Target, a HigB family toxin of a type II toxin-antitoxin system from Pseudanabaena: MNIIFSRKLENFYANHPKSKNLLRSWSKRIQNISPKHFVELREFFQQADQVGELTVFNIGSNYRLIAQIDYESQKIIIREVLPHKEYERSKWKKQ

Starting binder, a 113-residue nanobody: EVQLVESGGGVVQPGGSLRLSCVASRISERLLLVAWYRQTPGNQRDWLATIIVSGSTYYADSVKGRFTVSRDNAKNTVYLQMNSLRPEDTALYYCRDVLRNYWGQGTLVTVSS

The predicted pose of the binder on its target:
Amino acid sequence: MNIIFSRKLENFYANHPKSKNLLRSWSKRIQNISPKHFVELREFFQQADQVGELTVFNIGSNYRLIAQIDYESQKIIIREVLPHKEYERSKWKKQ
Amino acid sequence: EVQLVESGGGVVQPGGSLRLSCVASRISERLLLVAWYRQTPGNQRDWLATIIVSGSTYYADSVKGRFTVSRDNAKNTVYLQMNSLRPEDTALYYCRDVLRNYWGQGTLVTVSS
Repeated sequence: MNIIFSRKLENFYANHPKSKNLLRSWSKRIQNISPKHFVELREFFQQADQVGELTVFNIGSNYRLIAQIDYESQKIIIREVLPHKEYERSKWKKQ
Repeated sequence: EVQLVESGGGVVQPGGSLRLSCVASRISERLLLVAWYRQTPGNQRDWLATIIVSGSTYYADSVKGRFTVSRDNAKNTVYLQMNSLRPEDTALYYCRDVLRNYWGQGTLVTVSS
């Protein structure tokens, strides 16, 4: 699939260096697949979650990527990348 | 344990408005990605709206222009403002912490004359 707004990945790992290799690996995998619908996408990303028109990907244990996918045009639009709950576990304060 | 609590449901006439609230029981459990759903008997839950901690919002076509999702980060609370309510909006409304896959108990909205 073609990645739209890939600069958002670069902006994220500029501030989150541990995410860089994970996001690059995700990007490479996305570019090498052509799923026709969400069920096929989940064959490659078993933990992907569909939330309305959004798809949420796990990027390792610590990050999540939010995208919109147009399966017909084979475009994946990156909306946001977020740090996951590991920064918000009950015993840890956000640094 | 973290619980989500919806509130603000009730009985309203067609054309009326309600504001639903979704709050985490513990302030330390920051809400990063919250989605609203509704469910009628015998049907699956329907997605309505999503808000991200950044403030970005997304809506189902069925509610665009009538429903507005918002957040108050200081209160760790997400709101669903529902305007121009119709009888078909009658449902049990849920909020979901998407990243943790936690659901609230639901709040009932009844739209009838």

The site comprised several target strands and their adjoining loops. The nanobody covered hydrophobic target residues V51, L54, I66 and L82 and made polar contacts with target D49 and E80. Numbering is sequential along each chain and follows no antibody scheme, and residues belong to the binder unless marked as the target's. All structures and binding effects described here were computed, and none was measured in a laboratory. Each mutant was built on and compared with the current lead, initially the starting binder.

The binding prediction for Y58H in CDR2 was a loss. Tyrosine had rested against target L54 and R79. Histidine kept the first contact and added a hydrogen bond to target E53, but lost the second, while S56 lost its bond to target E80. The larger ring probably covered this edge of the site better.

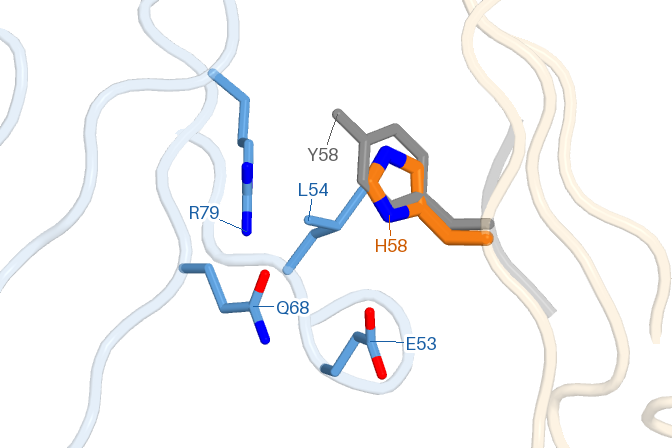
Y58H beside target E53, L54, Q68 and R79, with the old side chain in gray, the new one in orange and target residues in blue. Only one of the repeated predictions is pictured each time, with dashes for its possible hydrogen bonds; the text goes by what most predictions agree on, which may be fewer bonds.

With S28K+V98H, the modelled hold on the target loosened. In CDR1, K28 reached target W92. In CDR3, H98 traded valine's contact with target V51 for one with target V56 and a hydrogen bond to target D49. Framework W47 also left target V51, so uncovering that hydrophobic residue may have outweighed the new contacts.

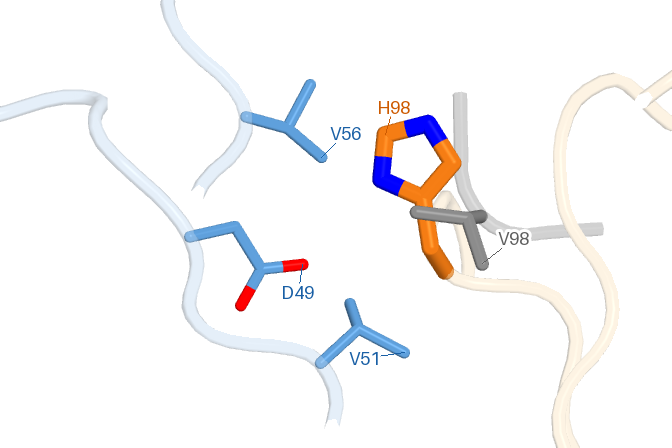
V98H with target D49, V51 and V56.

The L32I+L33W+V98Y mutant was predicted to bind far worse. L33 in CDR1 had met target I66, V98 had met target V51, and L32 had only grazed the surface. The mutant could not be placed reliably, leaving no new contacts to interpret, although crowding by two large aromatic rings was a plausible cause.

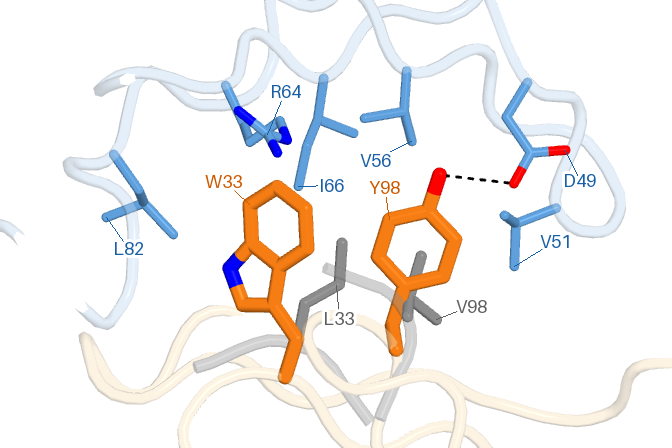
V98Y and L33W with target V51, V56, I66 and L82.

For R30K+L33S, the computed result was a loss of binding. K30 in CDR1 gained contact with target W92, but the small, polar S33 scarcely reached target I66. The binder shifted, separating I52 from target I66 and L82 while the CDR2 backbone bonded to target E80. Poorer hydrophobic cover was a likely cost.

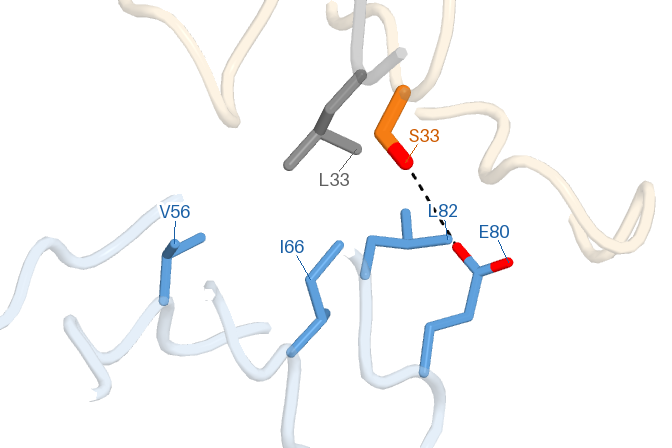
L33S with target V56, I66, E80 and L82.

With S56H+Y58L+L99I, the predicted hold weakened. H56 lay against target R79 in place of serine's hydrogen bond to target E80, and L58 kept target L54 but exchanged target R79 for Q68. I99 retained leucine's partners, target R64 and H84, which pointed tentatively to the two CDR2 edits.

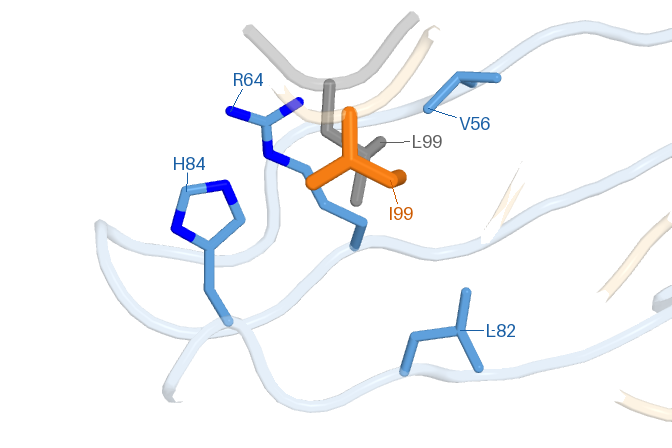
L99I with target V56, R64, L82 and H84.

The N101R mutant was predicted to bind better. Asparagine at this CDR3 position had made no steady contact, whereas arginine donated a hydrogen bond to the backbone of target Q47 in a shifted pose. Its length probably supplied the reach, and its charge may have suited nearby target D49. This mutant became the current lead.

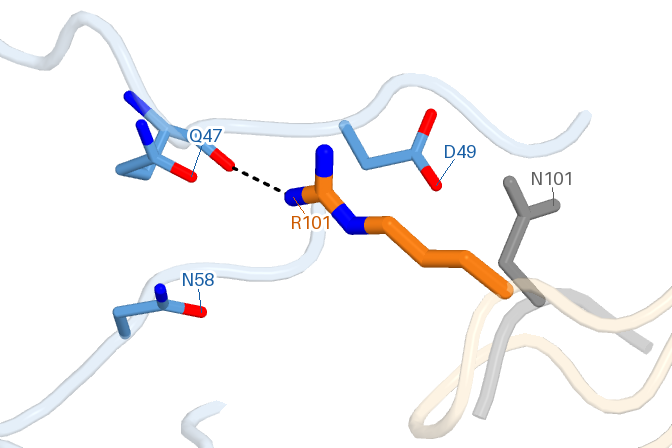
N101R with target Q47, D49 and N58.

The binding prediction for L33V+I52L was a gain. Both positions stayed on target I66, and L52 also kept target E80. As the pose shifted, V53 and S54 formed backbone hydrogen bonds to target E80 and V53 met target L82, although S56 released target E80 and L99 left target H84. The reshaped hydrophobic pair may have let CDR2 settle closer. Both edits were carried forward.

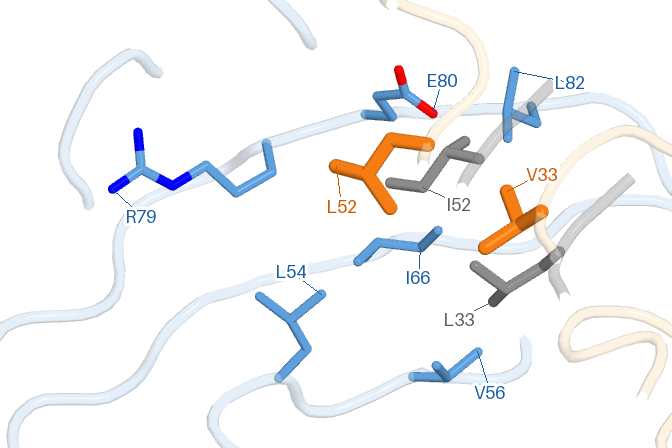
I52L and L33V with target L54, I66, E80 and L82.

With R30N+L31Y+S56N, the modelled hold tightened. L31 in CDR1 had lacked a steady partner, but tyrosine lay against target L82 and P83, a nonpolar surface suited to a flat ring. The pose shifted, and Y102 met target Y87. Neither asparagine made steady contact, so Y31 was the likeliest contributor, though it was not tested alone. All three edits joined the current lead.

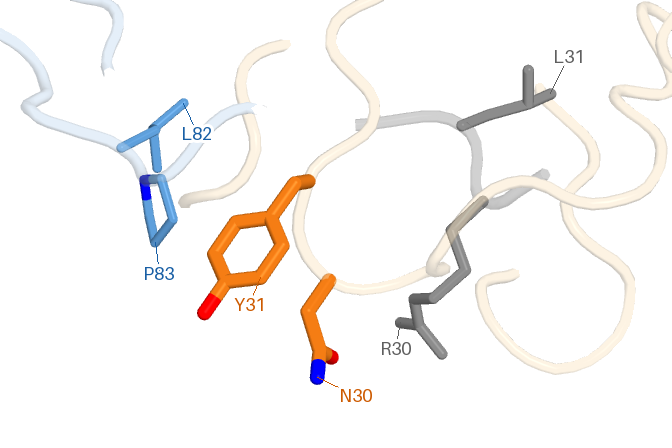
L31Y and R30N with target L82 and P83, the old binder laid onto the new pose.

The L52Y+Y102R mutant was expected to bind far worse. Y52 kept target I66 and E80 and added target L54, but Y58 lost target E53 and L99 lost target I66. In CDR3, R102 gave up the contact with target Y87. Crowding at 52 or removal of the ring at 102 could have been responsible, despite new polar contacts elsewhere in CDR3.

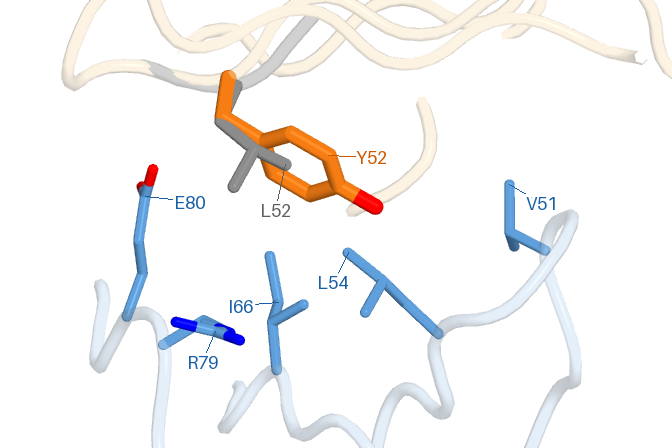
L52Y with target L54, I66 and E80.

For Y31F+V33T+R96Y, the prediction was a large loss of binding. F31 preserved the contacts with target L82 and P83, but the more polar T33 only brushed target I66, and Y96 forfeited arginine's salt bridge to target D49. R101 took up a bridge to that aspartate, while Y102 left target Y87. The contacts implicated positions 33 and 96 without separating them.

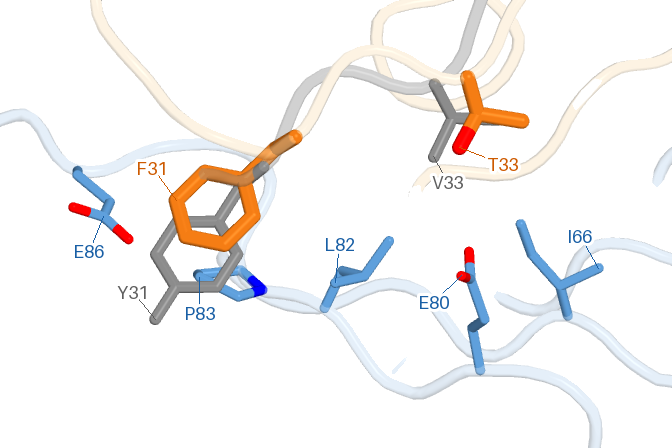
Y31F and V33T with target I66, E80, L82 and P83.

With D97Y+V98P, the computed hold loosened sharply. D97 had hydrogen-bonded to target Y87, whereas tyrosine engaged target R64 and H84. P98 kept target V51 and added target V56 and R64. The pose shifted, however, and L99, R100 and R101 lost target I66, H84 and Q47, respectively. A bulky ring beside a rigid proline may have distorted CDR3.

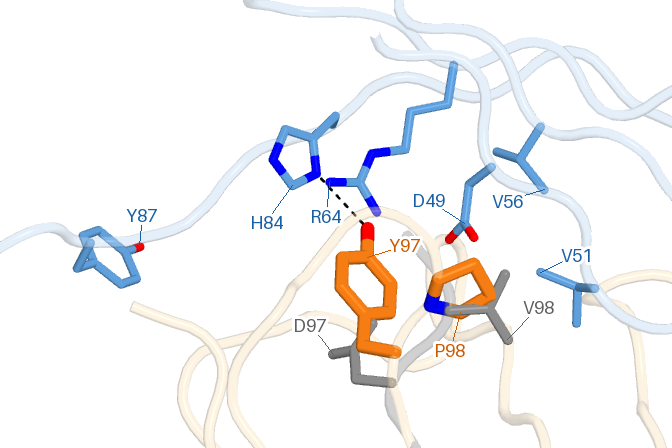
V98P and D97Y with target V51, V56, R64, H84 and Y87.

The Y58K+R96Y mutant was predicted to bind worse. Lysine gave up the ring's contacts with target E53 and L54 and put a positive charge near target R79, where repulsion was likely. Y96 offered target D49 a hydrogen bond in place of a salt bridge, and a new bridge from R101 apparently did not offset the combined changes.

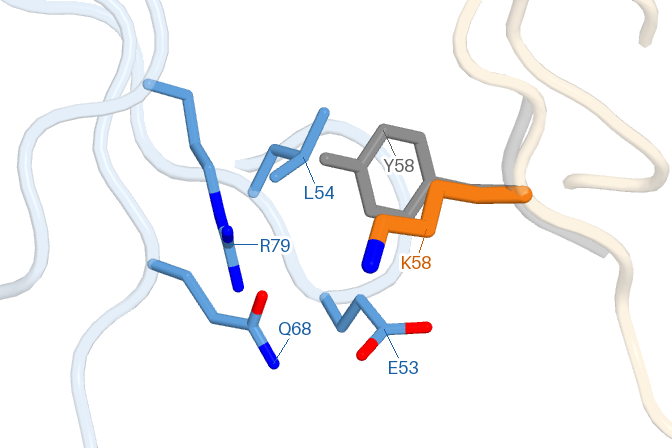
Y58K with target E53, L54, Q68 and R79.

The binding prediction for L99Q was a loss. Leucine had rested on target R64 and I66. Glutamine kept the former, adding a backbone hydrogen bond to it and a contact with target L82, but left the latter. Y31 also moved from target L82 and P83 to target Y87, which Y102 lost. This single edit suggested that position 99 needed a nonpolar side chain.

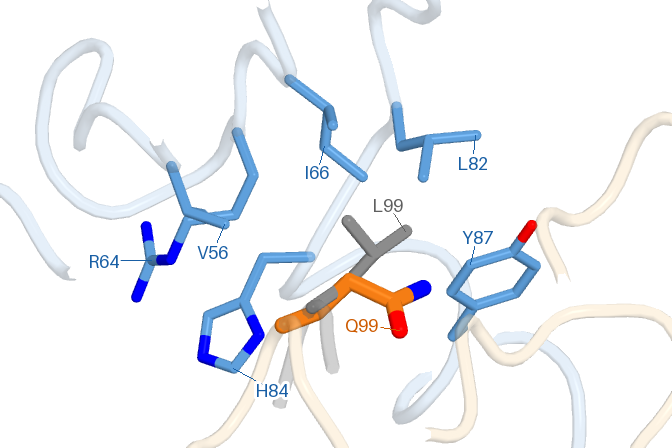
L99Q with target R64, I66, L82 and Y87.

With L52M+S54R+R96Y, the modelled hold slackened. Methionine kept leucine's partners, but R54 lost both of serine's hydrogen bonds to target E80, and V53 lost its backbone bond there too. An opposite charge thus seemed a poor substitute for serine's close fit. Y96 again reduced its salt bridge with target D49 to a hydrogen bond, so the cost could not be assigned to one edit.

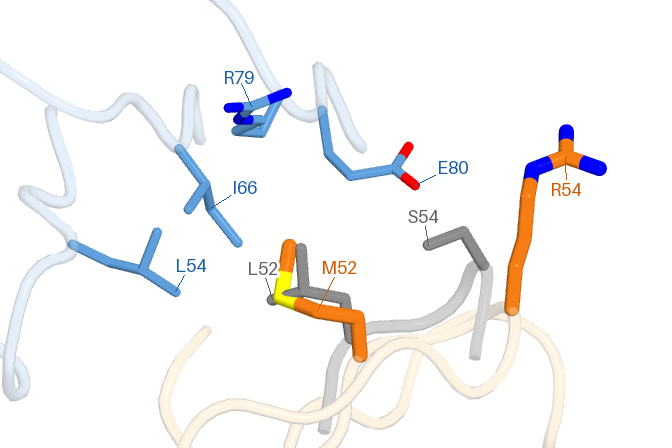
L52M and S54R with target L54, I66, R79 and E80.

The L32S+R100D+R101D mutant was expected to bind worse. Position 32 had no steady contact before or after. R100 had lain along target H84 and Y87 and bonded to the backbone of target K85, whereas aspartate made only a hydrogen bond to target H84. D101 lost arginine's bonds to target Q47 and N58. The short acidic side chains probably lacked the reach and may have been unfavorable near target D49 and E86.

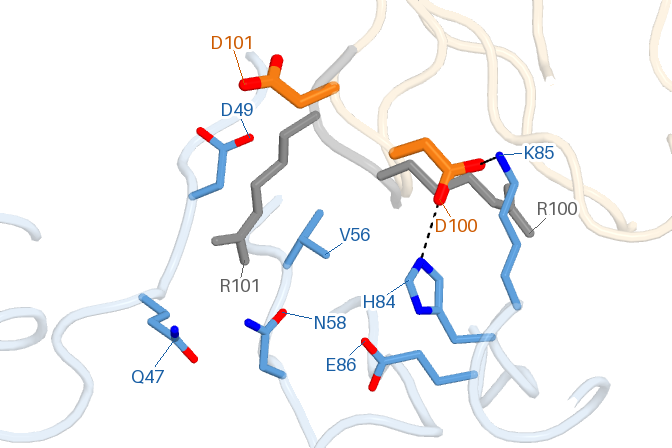
R100D and R101D with target Q47, D49, N58, H84, K85 and E86.

For L52I, the prediction was essentially no change in binding, and the current lead was retained. Isoleucine kept target E80 but lost target I66, with no evident cost. This reversion hinted that L33V had mattered more in the earlier L33V+I52L gain, although the surrounding sequence had since changed.

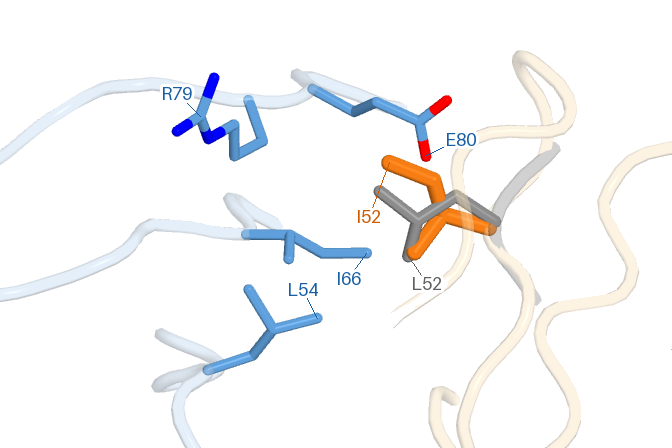
L52I with target L54, I66, R79 and E80.

The best design overall carried R30N+L31Y+L33V+I52L+S56N+N101R. It was predicted to bind far better than the starting nanobody, and its interface was modelled with confidence.

Final binder: EVQLVESGGGVVQPGGSLRLSCVASRISENYLVVAWYRQTPGNQRDWLATILVSGNTYYADSVKGRFTVSRDNAKNTVYLQMNSLRPEDTALYYCRDVLRRYWGQGTLVTVSS

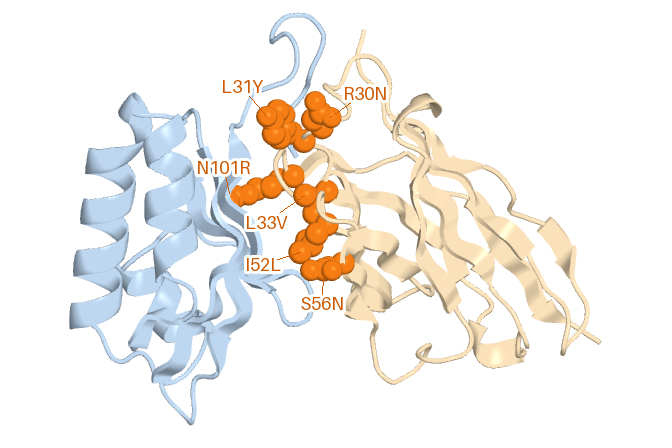
The whole final complex, with the target in pale blue, the binder in pale orange and side chains that differ from the start as orange spheres.

Taken together, the predictions favored moderately sized aliphatic side chains over the hydrophobic center: V33 and L99 on target I66, V98 beside W47 on target V51, and either leucine or isoleucine at 52. Aromatic rings suited the edges, with Y31 on target L82 and P83, Y58 on target E53 and L54, and Y102 on target Y87. The favored polar contacts joined a small S54 and the CDR2 backbone to target E80, R96 to target D49, and D97 to target Y87. Long arginines extended the interface, R100 to target H84, K85 and Y87, and R101 to target Q47 and N58.

Single edits argued against histidine at 58 and glutamine at 99. Less directly, combined edits argued against bulky or polar residues at 33, rings at 98, tyrosine at 52, 96 or 97, positive charge at 54, 58 or 102, and acids at 100 and 101. New hydrogen bonds did not improve predicted binding when they came with poorer cover of the target's hydrophobic center.